Target, an ATPase from Pseudomonadota: MTTITHATIVMERTYNAAPARVFHAWEDRKARERWQAPDETIQIRYEDADFRQGGRDVARCIEADGAEFLATVYYLEIRRDQRIVFTEAVAQRNANVSAALISVELSSVKTGTLQRVTMQIASFDESGMEKGYEHGWGMALDNLAKEFEQ

Starting design, a 71-residue minibinder: MKTIDLKGWELIYVRIVPGEEKKKNKKKRLIIVSFALKDENGISKEHKYYKIKASGLSYDKKTKIYRVRLN

A model of the two together, with the target as the first chain:
């Protein structure tokens, strides 16, 4: 019998862009398909996108070897340019492998935006999925910076 | 051959590159290793990752420093 494991991960980044630009990169499904992929071996495609409080996203994560993960997102709280709070459930082969509560906070600083992302993760399969969250999201947050490099 | 010292970095993730698990010689398998730089409150401020041969990851117990060998 497998036990649910838990982790809390906090990541911060400073982006050279105003909070509205950073917020827009979370809001725009095409931007998310670009920056949320950790590297070139992974493709992200949103099948549904409804970025609003109470809205739902459905995204597929497709690895180069053909493996697929399905992410289902529910937006719990959105305050424009300031805060995005959502849940994410990840499934493989029609079975949930993890769920997370993710909180994004944006604040103005002299050099642009300080973004703080807090992830509270439950892993259902003892695969170490919580460890993969920091790797994947850490790379994605570095890719997010590229959205502001015009 | 280039060697990188990861002083102050925490190893957070190691994965065998898909398909590389078929290689008999574990040292020749390509792996992805990921590191985080955390502040005194445990907040991750920076991340790095490398794709290397498994033999290229080492840890010095005395200094508590990971090293990554490229190539």
């Amino acid at each position: 019998m497998t036990t649910i494991t838990h982790a809390t991960i906090v990541m911060e980044r400073t982006y050279n862009a105003a909070p509205a630009r950073v917020f827009h990169a979370w809001e725009d499904r095409k931007a998310r398909e670009r920056w949320q992929a950790p590297d070139e071996t992974i493709q992200i495609r949103y099948e549904d996108a409804d970025f609003r409080q109470g809205g739902r996203d459905v995204a597929r994560c497709i690895e180069a070897d053909g493996a697929e993960f399905l992410a289902t997102v529910y937006y719990l709280e959105i305050r424009r340019d300031q805060r995005i709070v959502f849940t994410e459930a990840v499934a493989q082969r029609n079975a949930n492998v993890s769920a997370a509560l993710i909180s994004v906070e944006l604040s103005s600083v002299k050099t642009g935006t300080l973004q703080r992302v807090t992830m509270q993760i439950a892993s259902f399969d003892e695969s170490g999925m919580e460890k993969g969250y920091e790797h994947g999201w850490g790379m994605a947050l570095d890719n997010l910076a590229k959205e502001f490099e015009q | 051959m280039k060697t990188i010292d990861l002083k102050g970095w925490e190893l957070i993730y190691v994965r065998i590159v898909p398909g590389e698990e078929k290689k008999k010689n574990k040292k020749k398998r390509l792996i992805i290793v990921s590191f985080a730089l955390k502040d005194e409150n445990g907040i991750s401020k920076e991340h790095k990752y490398y794709k290397i041969k498994a033999s290229g990851l080492s840890y010095d117990k005395k200094t508590k420093i990971y090293r990554v060998r490229l190539n």

The site combined a target strand, including Val10 to Arg13, with a helix running through Lys131, Glu134, His135, Gly138 and Met139. The binder's fourth strand paired with the target strand through the backbone of Ser44, while its second and third strands faced the helix. Every structure and outcome described here was computed, and none was measured. Each variant was compared with its parent, the best design up to that point.

The first variant combined Ile12Leu and Lys45Asp. Binder Ile12 had packed against target Glu134, and Lys45 had formed a salt bridge with target Glu12. The pair was predicted to destabilize the complex severely and yielded no reliable binding mode. Aspartate probably turned an attraction to Glu12 into a repulsion, although the leucine may have contributed.

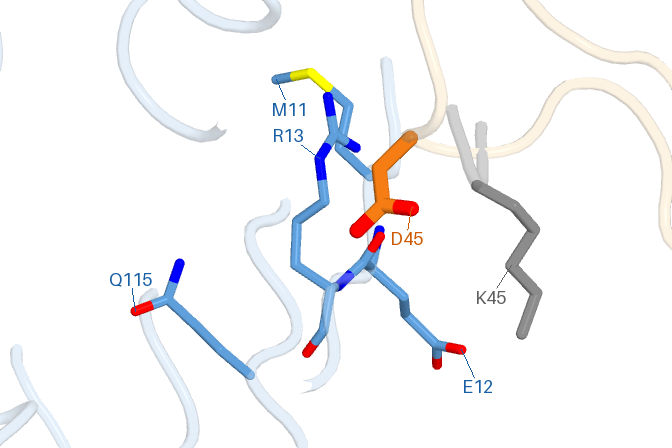
Lys45Asp on the parent's pose near target Glu12 and Arg13, with the old side chain gray, the new one orange and target residues blue. In every panel, a dashed line is a polar contact in that particular model; a bond that most other predictions lack is treated as absent in the text.

Ala36Val enlarged a third-strand residue that only grazed target Glu134. The predicted effect was destabilizing. Valine added no real contact, and although binder Lys51 gained a salt bridge to target Glu40, Tyr13 lost its packing on target Lys131 and His47 its packing on Glu134. The branched side chain may have nudged the sheet against the helix in an unhelpful way.

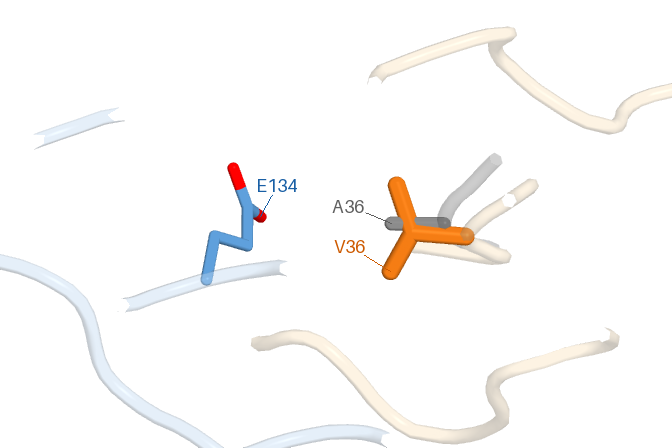
Ala36Val beside target Glu134.

Ile32Met and Ala36Leu came next, at third-strand positions that lightly touched target His135 and Glu134, respectively. Together they were predicted to destabilize the complex greatly, and its arrangement became uncertain. Longer side chains may have crowded the helix, but neither mutation was tested alone.

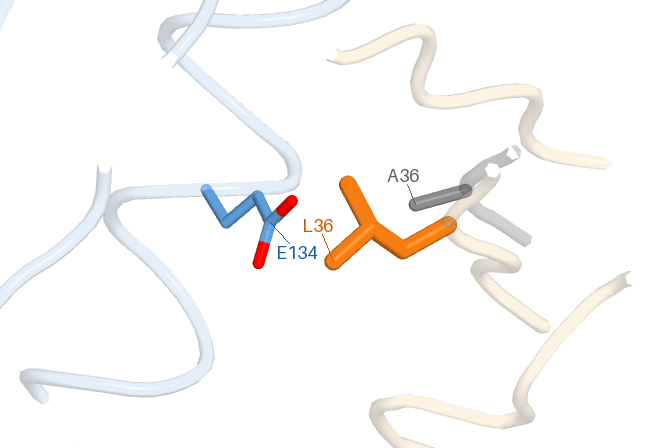
Ala36Leu on the parent's pose, beside target Glu134.

Glu46Thr removed a negative charge from the fourth strand, where the glutamate had brushed target Arg13. Predicted stability was essentially unchanged, and the parent was retained. Threonine made the same marginal contact, suggesting that the glutamate had contributed little.

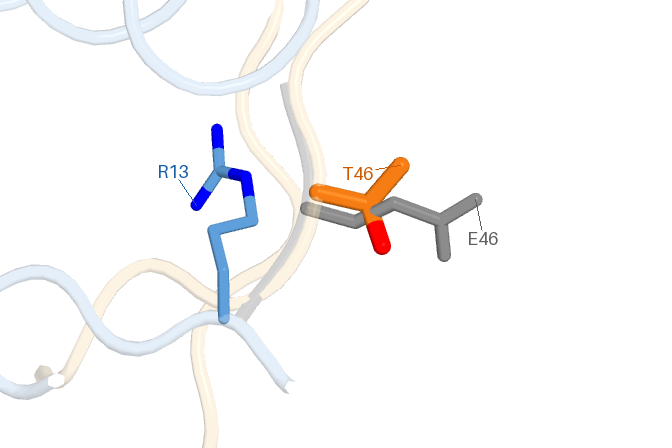
Glu46Thr near target Arg13.

Ile43Leu and His47Trp altered two well-connected residues of that strand. Ile43 had rested on target Val10, Met11 and Glu12, while His47 had packed against target Met11, Glu134 and Gly138 and hydrogen-bonded to Arg13 and Glu134. The prediction was a much less stable complex, with no dependable placement of the binder. Tryptophan may have been too bulky for the space between target strand and helix, though the loss of isoleucine's shape could also have mattered.

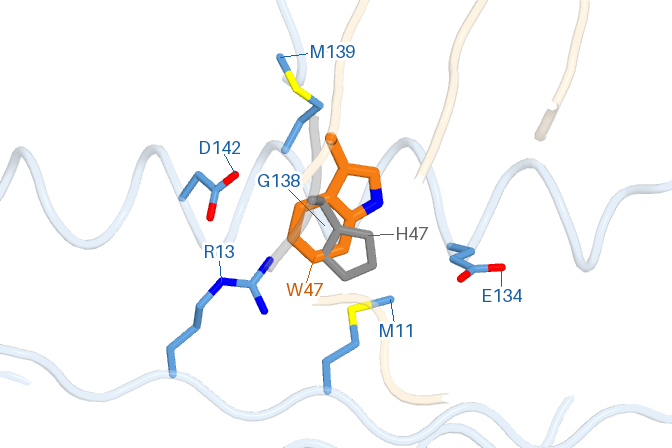
His47Trp among target Met11, Arg13, Glu134 and Gly138.

His47Asn put a smaller polar side chain into the same spot between target Arg13 and the helix. It was predicted to stabilize the complex and became the parent. Asparagine kept a hydrogen bond to Arg13, bonded to the backbone of Glu134, and packed on Gly138 and Met139, while its own backbone bonded to target Asp142. The compact amide apparently let the strand settle against more of the helix without giving up polar partners.

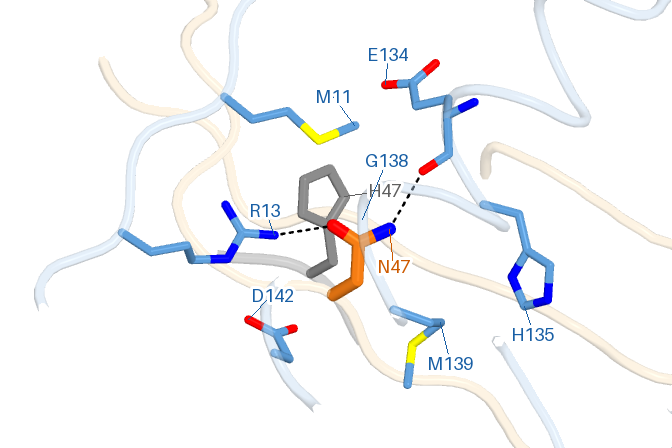
His47Asn with target Arg13, Glu134, Gly138, Met139 and Asp142.

Lys45Ala cut back the side chain that formed the salt bridge with target Glu12. This change was predicted to destabilize the complex. Alanine scarcely reached target Glu12 and Arg13, and a new salt bridge from binder Arg15 to target Glu63 evidently did not compensate. The lysine's charge and reach seemed to matter.

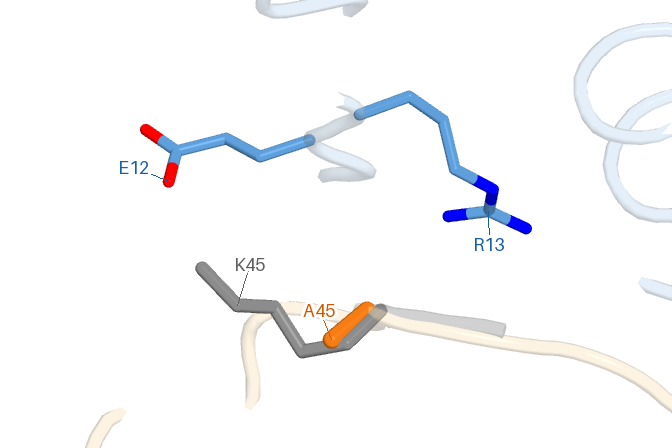
Lys45Ala near target Glu12 and Arg13.

Ile32Ala shortened a third-strand residue that had made only faint contact with target Thr41 and His135. A more stable complex was predicted, so the mutation was carried forward. Alanine had no persistent target contact, binder Tyr13 lost its packing on target Lys131 and Gly132, and binder Pro18 left target Asp65. These losses did not explain the gain, although removing bulk may have allowed the sheet to sit more comfortably.

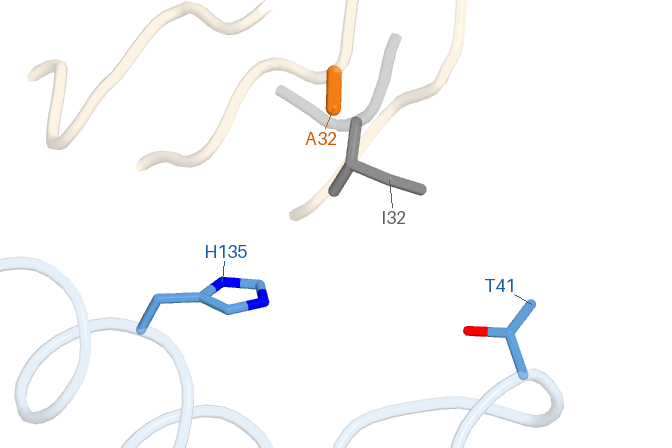
Ile32Ala near target Thr41 and His135.

Ala36Val was then tried again, now with Glu46Lys. In this parent, Ala36 grazed target Glu134, and Glu46 lay at the margin of target Arg13 and Asp142. The combination was predicted to stabilize the complex, and both mutations joined the parent. The new side chains remained peripheral, but binder Ser44 gained a hydrogen bond to Arg13. Lysine might have suited the acidic neighborhood of Asp142. However, it was never tested alone, and valine's earlier setback came in a different background, so neither could be given the credit.

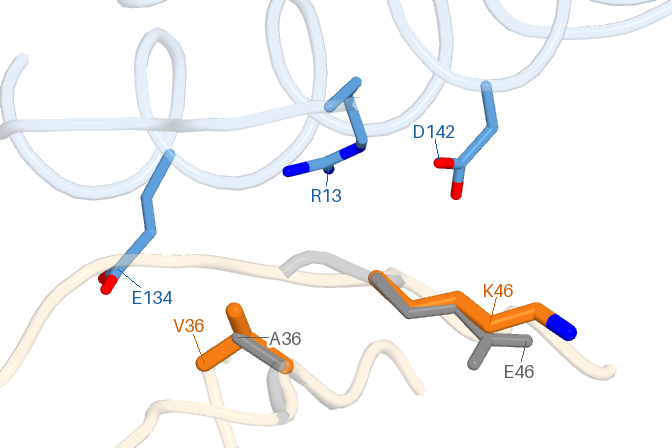
Glu46Lys and Ala36Val with target Arg13, Glu134 and Asp142.

Asn47His restored the original residue, replacing the asparagine that linked target Arg13 to Glu134, Gly138, Met139 and Asp142. The reversion was predicted to be strongly destabilizing, and no convincing complex emerged. Histidine had been accommodated in the starting design, so the intervening mutations may have favored a fit with less room for its ring.

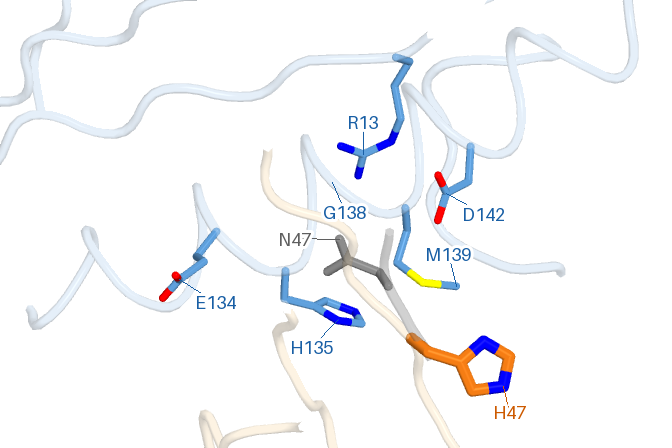
Asn47His on the parent's pose, among target Arg13, Glu134, Gly138 and Asp142.

Lys45Asn substituted a neutral amide for the lysine, which now had both its salt bridge to target Glu12 and a backbone hydrogen bond to target Arg13. Predicted stability fell sharply, leaving the binder's position unresolved. Like alanine and aspartate, asparagine lacked a long, positively charged side chain. It also tends to suit strands poorly, which may have added to the cost.

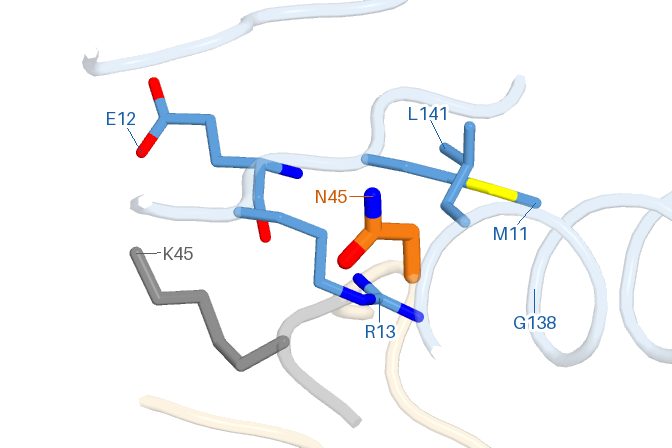
Asn replacing Lys45 on the parent's pose, near target Glu12 and Arg13.

Ser44Asp and Lys46Pro changed the center of the fourth strand. Ser44 had paired with the backbone of target Val10 and Glu12, packed on Met11 and hydrogen-bonded to Arg13, whereas Lys46 only skimmed target Arg13 and Asp142. The variant was predicted to destabilize the complex heavily and had no trustworthy docked structure. Proline lacks a backbone NH and could have distorted the strand, while aspartate brought charge into a snug site. Either might have been enough.

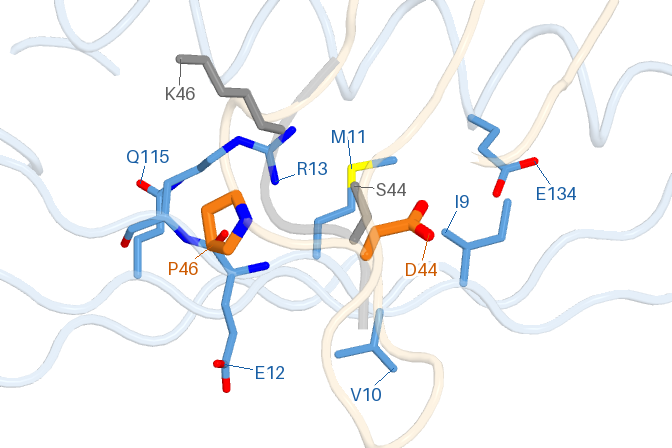
Ser44Asp and Lys46Pro on the parent's pose, along target Val10 to Arg13.

Ser34Phe placed an aromatic ring on the third strand, where serine had both packed against and hydrogen-bonded to target His135. A large destabilization was predicted, with no well-defined binding mode. The ring could not replace the hydroxyl's bond and probably needed more space than was available.

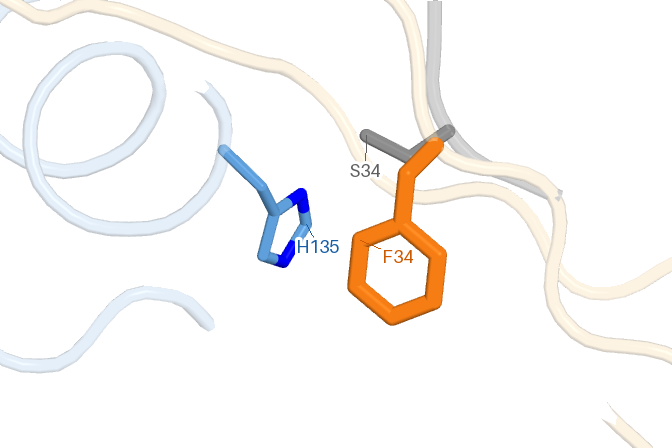
Ser34Phe on the parent's pose, facing target His135.

Ser34Leu offered an aliphatic replacement for that same contact with target His135. It too was predicted to destabilize the complex greatly. Leucine packed on target Glu134 and His135, binder Tyr13 regained target Lys131, and binder Glu10 moved away from the like-charged Glu134. Yet the serine's hydrogen bond was gone, as were bonds from Ser44 and Asn47 to target Arg13. The extra bulk seemed to shift the binder off its polar anchors.

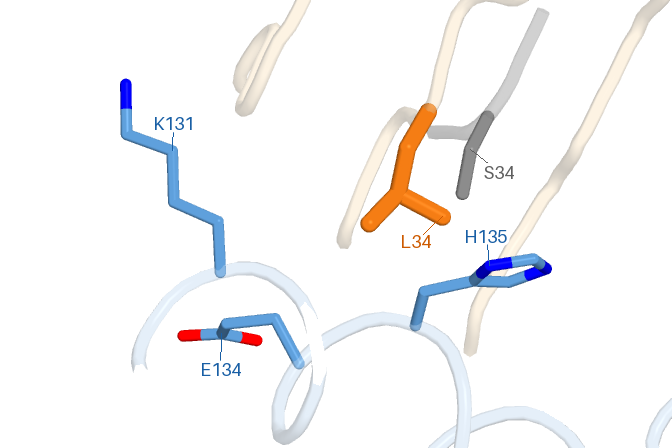
Ser34Leu with target Lys131, Glu134 and His135.

Ser34Val exchanged the hydroxyl that bonded to target His135 for a small, branched hydrophobic group. Again the modelled complex was far less stable. Valine packed on target His135 and Met139, and salt bridges formed from binder Glu10 and Lys51 to target Lys131 and Glu40, respectively. However, binder Tyr13 lost its hydrogen bond to His135, Tyr49 its packing there, and Asn47 its bond to target Arg13. All three substitutions suggested that position 34 needed serine's small size, its hydroxyl, or both.

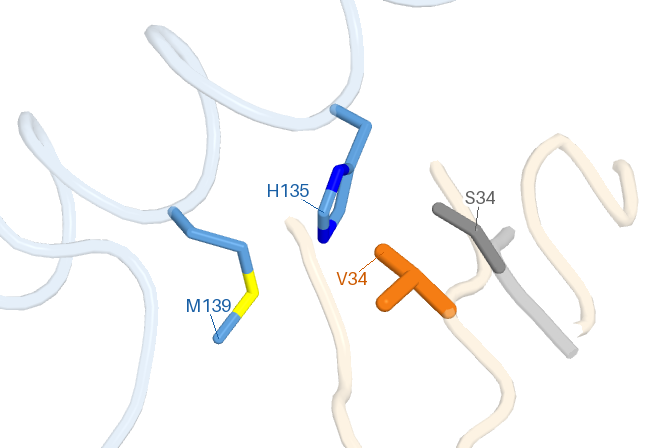
Ser34Val with target His135 and Met139.

Lys38Leu and Asn47Leu made two polar positions hydrophobic. Third-strand Lys38 had formed a salt bridge with target Glu134, and Asn47 had hydrogen-bonded to target Arg13, Glu134 and Asp142. The double mutation was predicted to destabilize the complex substantially. Leu38 hardly met Glu134, and Leu47 kept only the packing on target Gly138 and Met139. Binder Tyr13 also lost its bond to target His135. Relief of two like-charge contacts apparently could not offset these losses, whose individual costs remained unknown.

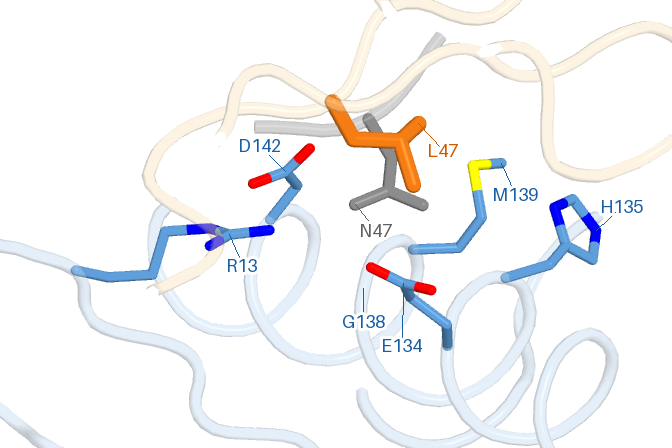
Asn47Leu with target Arg13, Glu134, Gly138, Met139 and Asp142.

The best design carried Ile32Ala, Ala36Val, Glu46Lys and His47Asn. It was predicted to form a far more stable complex than the starting design, with a confidently modelled interface.

Final design: MKTIDLKGWELIYVRIVPGEEKKKNKKKRLIAVSFVLKDENGISKKNKYYKIKASGLSYDKKTKIYRVRLN

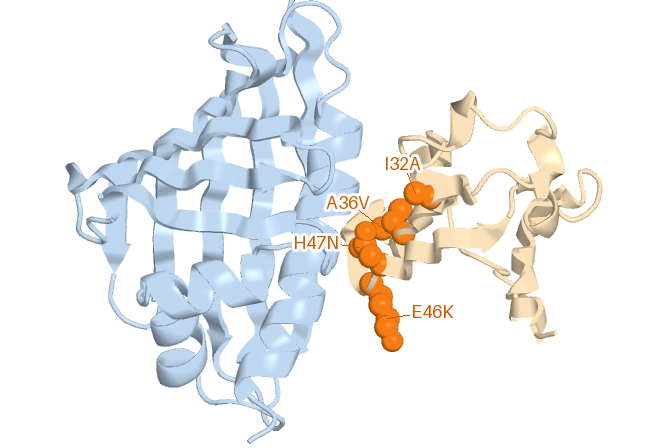
The final complex, with the target pale blue, the binder pale orange and side chains that differ from the start shown as orange spheres.

Overall, the predictions favored a binder strand paired with target Val10 to Arg13 and held by well-placed polar side chains. The strongest evidence supported a compact amide at binder position 47 between target Arg13 and the helix, lysine at 45 opposite target Glu12, and serine at 34 against target His135. Binder Ser44 supplied the backbone pairing, Lys38 the salt bridge to target Glu134, and Ile12, Tyr13, Ile43 and Tyr49 the surrounding packing, though none of these was mutated alone. Alanine was preferred to isoleucine at 32, while valine at 36 and lysine at 46 were favored only as a pair. The predictions argued against larger hydrophobic residues at 34, rings at 47 and loss of the positive charge at 45, and less directly against proline in the pairing strand. Added packing or peripheral salt bridges did not make up for lost hydrogen bonds to target Arg13 and His135.